# Side-chain replacements in a minibinder against a rhodanese domain-containing protein

The target is a rhodanese domain-containing protein from Verrucomicrobiota, and the sequence used here may represent a single domain of it. The binding site spans helical segments and their adjoining loops, where hydrophobic side chains lie among acidic ones.

Target sequence: MLLSILGMGGTWLVHPNLPPWNPMTLEEDEIDLEGALALENILWLDARGESAYLEDHIPGALLLNEDNWDEHFEAFIQVWDGLSALVVYCDSRTCAASKSVADHLKEDLGIEEIFVLKGGWQTWLKKVK

Starting minibinder, 86 residues: SMSPHARKKLMLHALILYMRGHFVKHSKDEEKAAKIVARLEEIDAINAMPDVSDEDKQKLLDQLKELVKDDPDAQKIYDRIVKLFQ

Modelled complex:
Amino acid sequence: MLLSILGMGGTWLVHPNLPPWNPMTLEEDEIDLEGALALENILWLDARGESAYLEDHIPGALLLNEDNWDEHFEAFIQVWDGLSALVVYCDSRTCAASKSVADHLKEDLGIEEIFVLKGGWQTWLKKVK
Amino acid sequence: SMSPHARKKLMLHALILYMRGHFVKHSKDEEKAAKIVARLEEIDAINAMPDVSDEDKQKLLDQLKELVKDDPDAQKIYDRIVKLFQ
């Protein structure tokens, strides 16, 4: 059933009229770690709590969470070069904070190209040990 | 902590950076991209100044509008710049 849907006339990439969605597929603004690392330049945005960020974070990541949005956003804008891709992450696949932060950032910047790292911090840890 | 005026200036600066990055990454016409970047730098400089006439602002915006008219993604960024710049 799923194999026939994937292999048949509808194209997955153009949002075909397929009945079931696969929860393992990327959401519209999600990017997996392999895809993110293929980008030329990334500015990582850490949507976790300050304690988690201070303990460990993706190298070069900036803290950007809803607890202190104005302060974090100001710091982010002072660093961002306009060229680096913006990839937001939080703790894990089930953490909604990264989607919330990405949506807030899209609204404040008025742009749509902001990614969320699939699997969050836990995926990073598995890749880099 | 940040005044509404200061936030507006930062948001405008960020949009200018984003449009510049867009053309640096995607432009097929280096001469046109250079003109767009130069215009964006002028708008950014005016954004840092307190006393610029509405006529001078509009002139720069009109020039930028013409340069980006064939790029739908840049037009979206332009519309946002206009709202913040006034």

The binder initially meets the target mainly through helix 1. Its L10 and A14 rest against target I77, L15 against target L109, Y18 against target W80 and I111, and V24 and K25 against target L83. From helix 4, binder R80 donates a hydrogen bond to the backbone of target E107. All structures and outcomes here are computed rather than measured, and real binding may differ.

## Trial 1: L to P at position 17, Y to M at position 18

With proline at 17 and methionine at 18, the design is expected to be a weaker binder. Binder L17 originally grazes the target loop from W80 to G82, while Y18 meets target W80 and I111. The variant cannot be placed reliably. Proline may disrupt helix 1, but its effect cannot be separated from that of methionine.

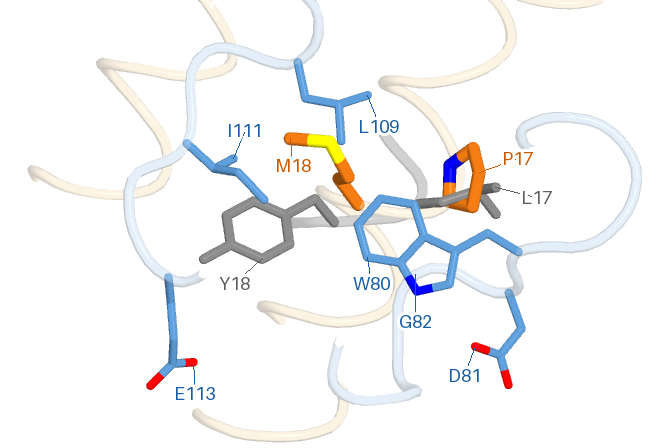
L to P at position 17 and Y to M at position 18 near target W80 and I111, with old side chains gray, new ones orange and target residues blue. In every panel, a dashed line is a polar contact in that particular model; the discussion ignores those that don't recur across predictions.

## Trial 2: L to A at position 17, R to L at position 80

Alanine at 17 together with leucine at 80 is predicted to impair binding. The binder's placement becomes uncertain. Leucine cannot reproduce the arginine side chain's hydrogen bond to target E107, and alanine offers the target loop less surface, so either replacement could contribute.

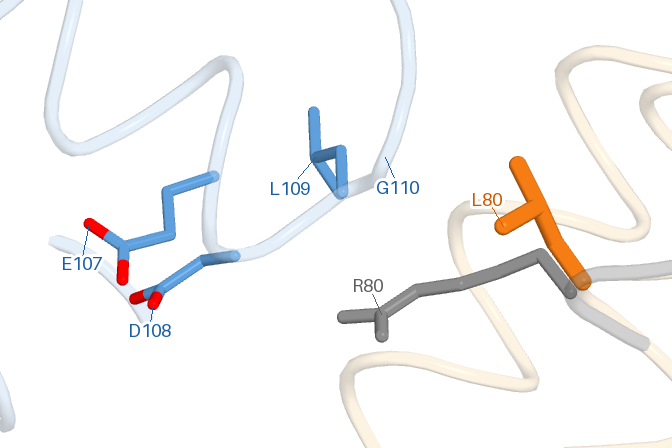
R to L at position 80, with target E107, D108, L109 and G110.

## Trial 3: L to F at position 10

Phenylalanine at 10 makes the design less likely to bind, by the model. The original leucine lies against target E74 and I77. A rigid ring may fit poorly against this target helix, although no dependable arrangement emerges to confirm that.

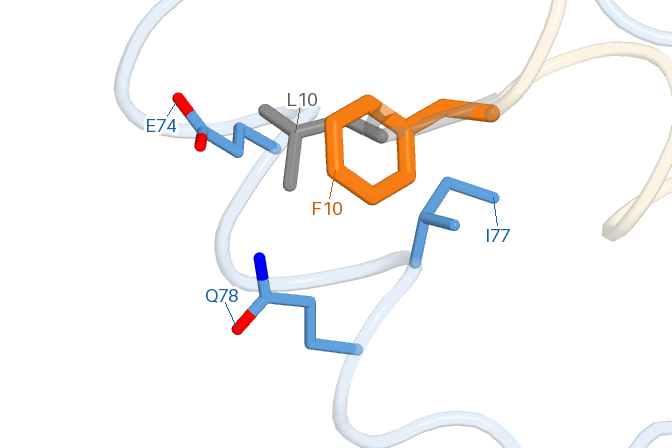
L to F at position 10, beside target E74, I77 and Q78.

## Trial 4: L to F at position 17, Y to W at position 18

Introducing phenylalanine at 17 and tryptophan at 18 is predicted to destabilize the complex. Both replacements enlarge side chains facing target W80. Crowding is a plausible cause, but the new contacts remain unresolved.

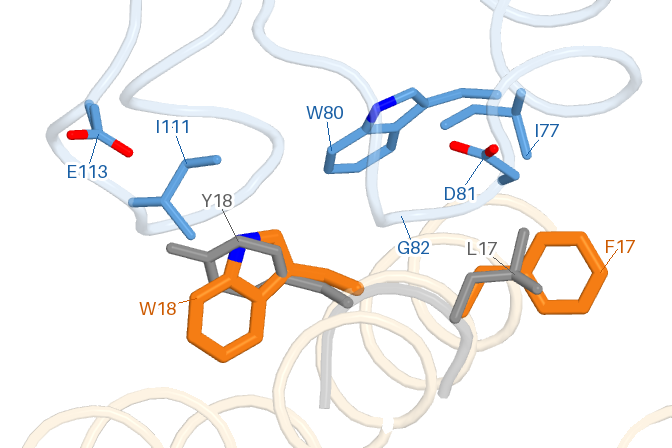
L to F at position 17 and Y to W at position 18, near target I77, W80 and I111.

## Trial 5: Y to L at position 18, K to V at position 25

With leucine at 18 and valine at 25, the design is expected to be a much stronger binder. Binder L18 keeps the contact with target W80 but not I111, and V25 only brushes target L83, giving up lysine's hydrogen bond to its backbone. The binder shifts: its H13 now meets target I77, L17 settles against target W80, and R20 hydrogen-bonds to the backbone of target D81. Binder R7 loses its salt bridge to target D70, and M11 leaves target D108.

The smaller side chains may let helix 1 seat better, though neither can be credited alone. Both are carried forward in the best design so far.

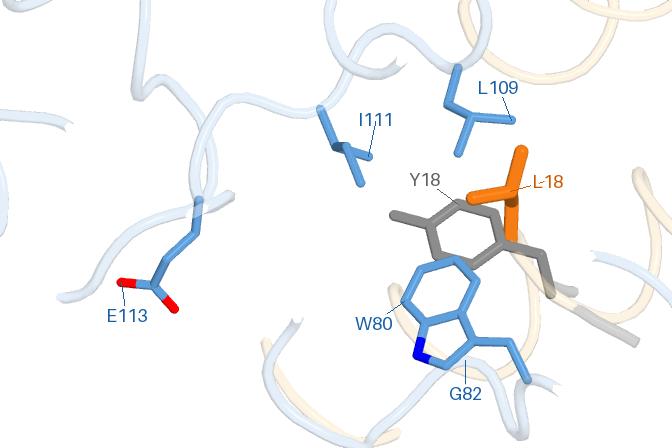
Y to L at position 18, with target W80, L109 and I111.

## Trial 6: V to F at position 24, D to H at position 73

Phenylalanine at 24 with histidine at 73 is predicted to impair binding severely. Position 24 loses its light touch on target L83, while position 73, in helix 4, has no persistent target contact before or after. The binder moves, separating its R20, R80 and L84 from target D81, G110 and D108, respectively. The harm therefore appears largely indirect.

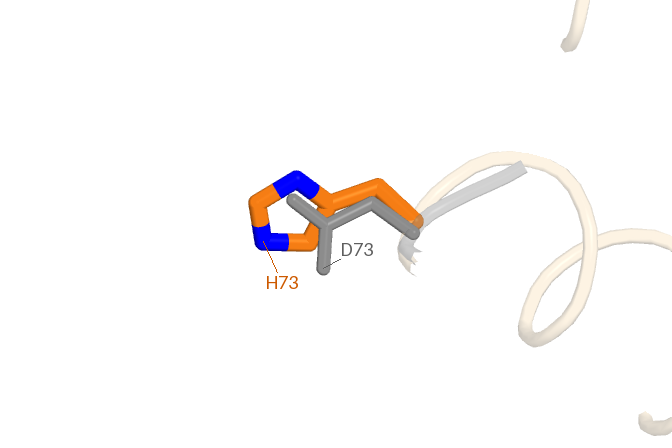
D to H at position 73, with the old binder laid onto the new pose and no target residue near enough to draw.

## Trial 7: R to I at position 20, R to K at position 80

By the model, isoleucine at 20 and lysine at 80 leave the design far less likely to bind. The two arginines hydrogen-bond to the target backbone at D81 and E107, and the variant has no reliable placement. Isoleucine's side chain cannot donate such a bond, and the shorter lysine may not reproduce arginine's geometry.

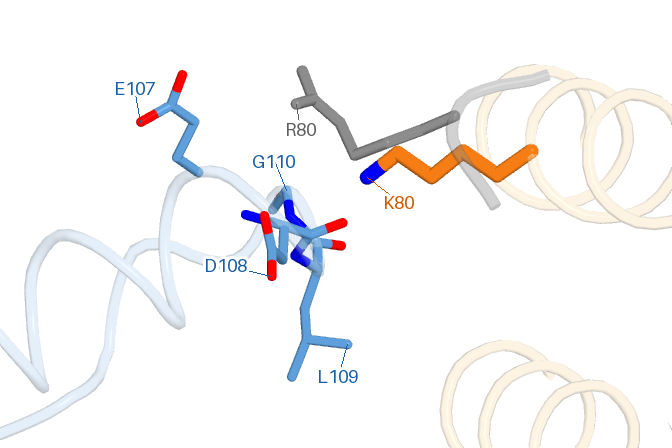
R to K at position 80 near target E107 to G110, with the variant laid onto the earlier design's pose.

## Trial 8: L to F at position 17

Phenylalanine at 17, now alone, is predicted to destabilize the complex greatly. In the best design so far, binder L17 nestles against target I77 and W80. The ring's contacts cannot be assigned, but the result suggests that shape matters here as well as hydrophobicity.

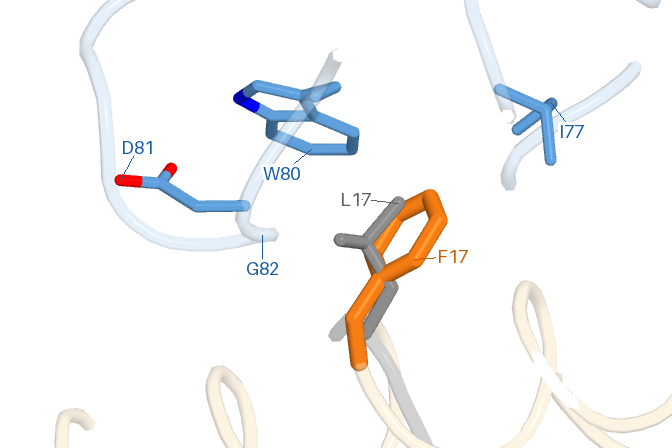
L to F at position 17, facing target I77, W80, D81 and G82.

## Trial 9: R to H at position 20, H to F at position 26

A much weaker binder is expected with histidine at 20 and phenylalanine at 26. Histidine may be too short to preserve the bond from binder R20 to target D81, whereas binder H26 has no lasting target contact to lose. With two replacements and an uncertain complex, the cause stays open.

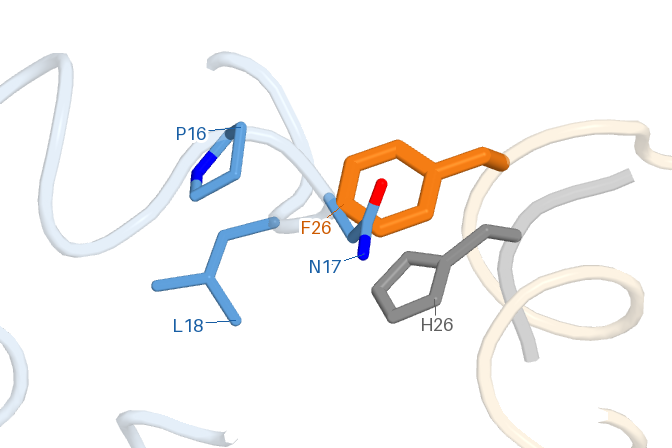
H to F at position 26 near target P16, N17 and L18, with the variant laid onto the earlier design's pose.

## Trial 10: L to M at positions 17 and 84

Methionine at both 17 and 84 is predicted to impair binding sharply. Binder M84 retains leucine's contacts with target F73 and D108, but M17 leaves target I77 and W80 and merely skims D81 and G82. As the binder shifts, its R7 pairs with target E74, its M2 and L10 lose that residue, and its H13 loses target I77. Flexible methionine at 17 may anchor helix 1 less well than branched leucine.

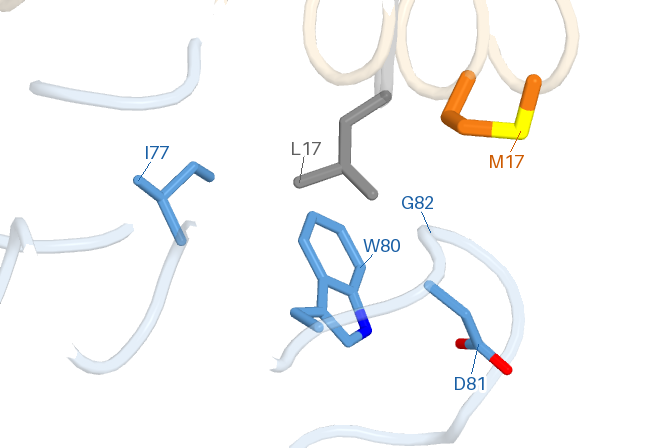
L to M at position 17, with target I77, W80, D81 and G82.

## Trial 11: K to P at position 28

Proline at 28 makes binding far less likely, by the model. Neither residue at this loop position holds a target contact, yet the binder reorients. Its L10 and M11 reach target F73 and its R7 pairs with target D70, while L17 leaves target W80 and both R20 and R80 lose their hydrogen bonds to the target backbone. Proline's restricted backbone may alter how the helices are presented.

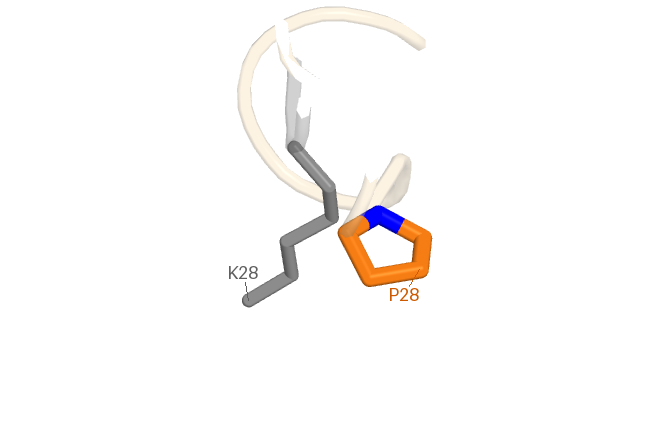
K to P at position 28, with no target residue near enough to draw.

## Trial 12: G to R at position 21

Arginine at 21 is predicted to stabilize the complex. The glycine in helix 1 makes only glancing contact with target G82 and L83. Arginine hydrogen-bonds to the backbone of target G82, lies against I111 and forms a salt bridge with E113. Its long aliphatic stem and charged tip seem well matched to this mixed surface. The replacement joins the best design so far.

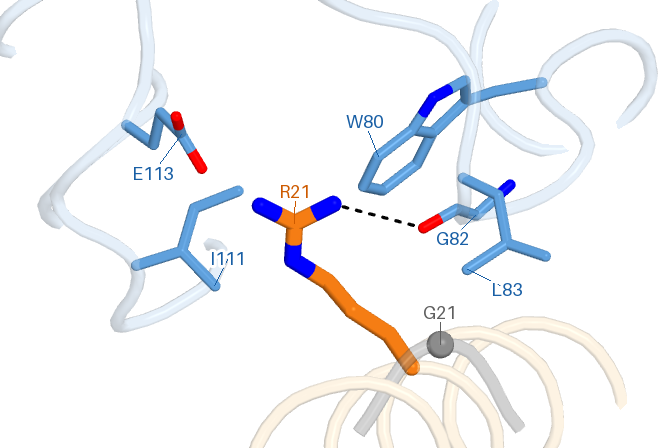
G to R at position 21, among target G82, L83, I111 and E113.

## Trial 13: L to W at position 84

Tryptophan at 84 leaves predicted binding about the same. It keeps leucine's contacts with target F73 and D108, reaches D70 and E74, and hydrogen-bonds to D108. Meanwhile binder M2 loses target E74, and binder R21 trades target I111 for W80 and G82. Gains and losses may cancel, and leucine is retained.

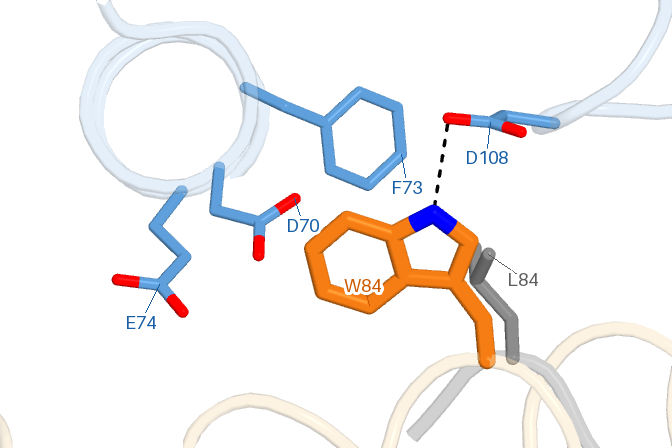
L to W at position 84, with target D70, F73, E74 and D108.

## Trial 14: L to F at position 18

With phenylalanine at 18, the design is expected to be a far weaker binder. The ring keeps leucine's contacts with target W80 and L109 and adds I77. However, binder A14 loses target I77, and binder R21 exchanges target I111 for closer contact with G82. The added bulk may disturb its neighbours' fit.

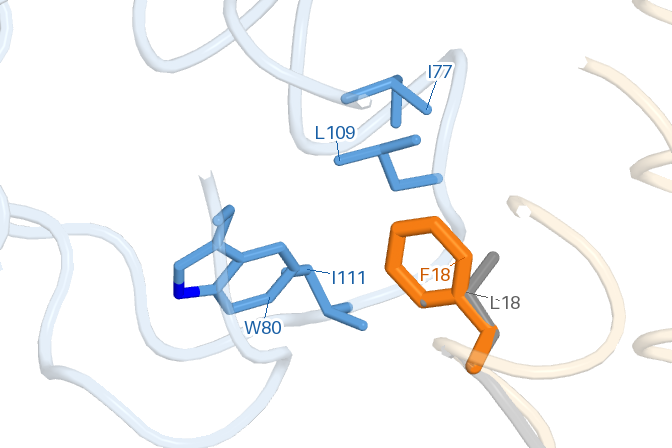
L to F at position 18 near target I77, W80, L109 and I111, with the old binder laid onto the new pose.

## Trial 15: F to T at position 85

Threonine at 85 is predicted to destabilize the complex severely. A marginal contact with target F73 disappears, which alone hardly explains the effect. Binder L84 also loses target F73, and binder R21 loses target I111, so phenylalanine may support the interface from within the binder.

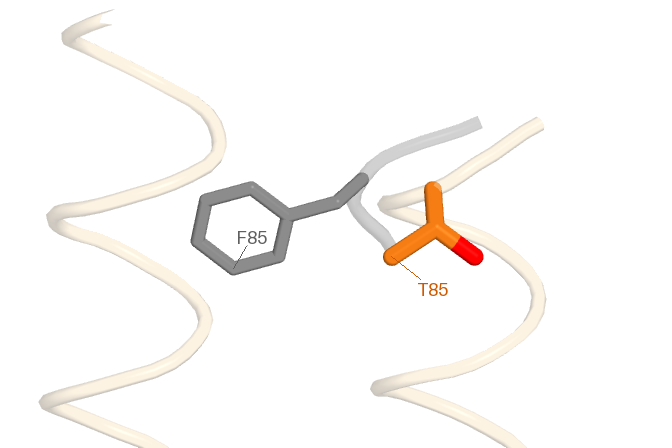
F to T at position 85, with the old binder laid onto the new pose and no target residue near enough to draw.

## Trial 16: L to I at position 18

Isoleucine at 18 leaves the design about as likely to bind, by the model. Like leucine, it meets target W80 and L109. Binder I81 gains target L109, while binder R21 loses target I111. Either branched side chain appears to fit, and leucine stays.

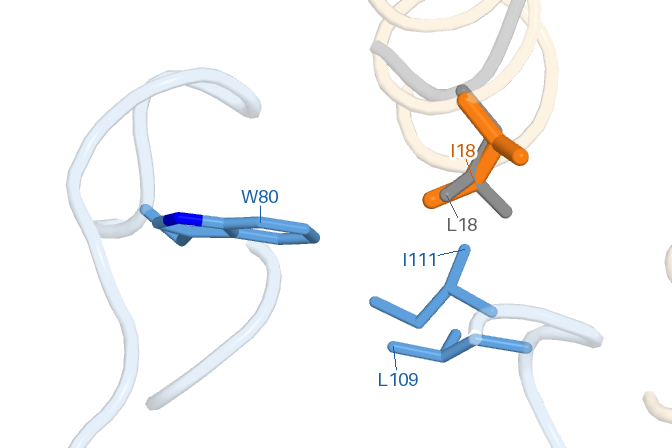
L to I at position 18, beside target W80, L109 and I111.

## The resulting design and what the target favors

The best design overall carries Y to L at position 18, G to R at position 21 and K to V at position 25. It is expected to be a much stronger binder than the starting design, and its interface is predicted with confidence.

Final sequence: SMSPHARKKLMLHALILLMRRHFVVHSKDEEKAAKIVARLEEIDAINAMPDVSDEDKQKLLDQLKELVKDDPDAQKIYDRIVKLFQ

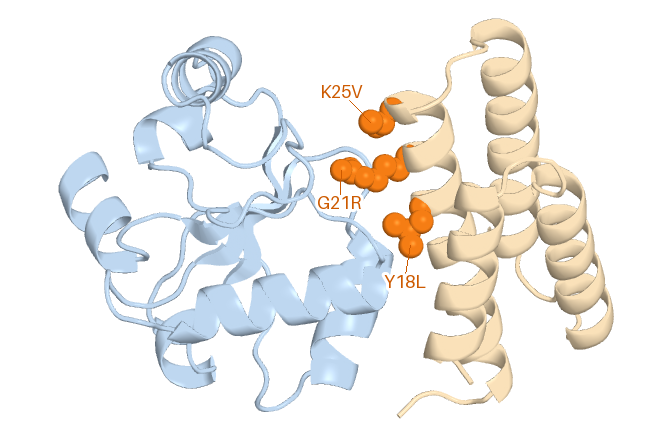
The whole final complex, with the target pale blue, the binder pale orange and side chains that differ from the start as orange spheres.

The predictions favor a helix 1 face of compact aliphatic side chains against target I77, W80 and L109: leucine at 10 and 17, and leucine or isoleucine at 18, alongside A14. Beside this patch they favor arginine at 21, which reaches target G82, I111 and E113. On helix 4, they favor keeping R80 against the backbone of target E107, leucine or tryptophan at 84 against target F73 and D108, and phenylalanine at 85. Support for binder R20, V25 and R80 is less direct, since each changes only alongside another position.

The predictions disfavor phenylalanine at 10, 17 or 18, proline in the loop at 28, and threonine at 85. Across this site, they reward side chains that preserve the seating of both helices more than those that simply touch more of the target.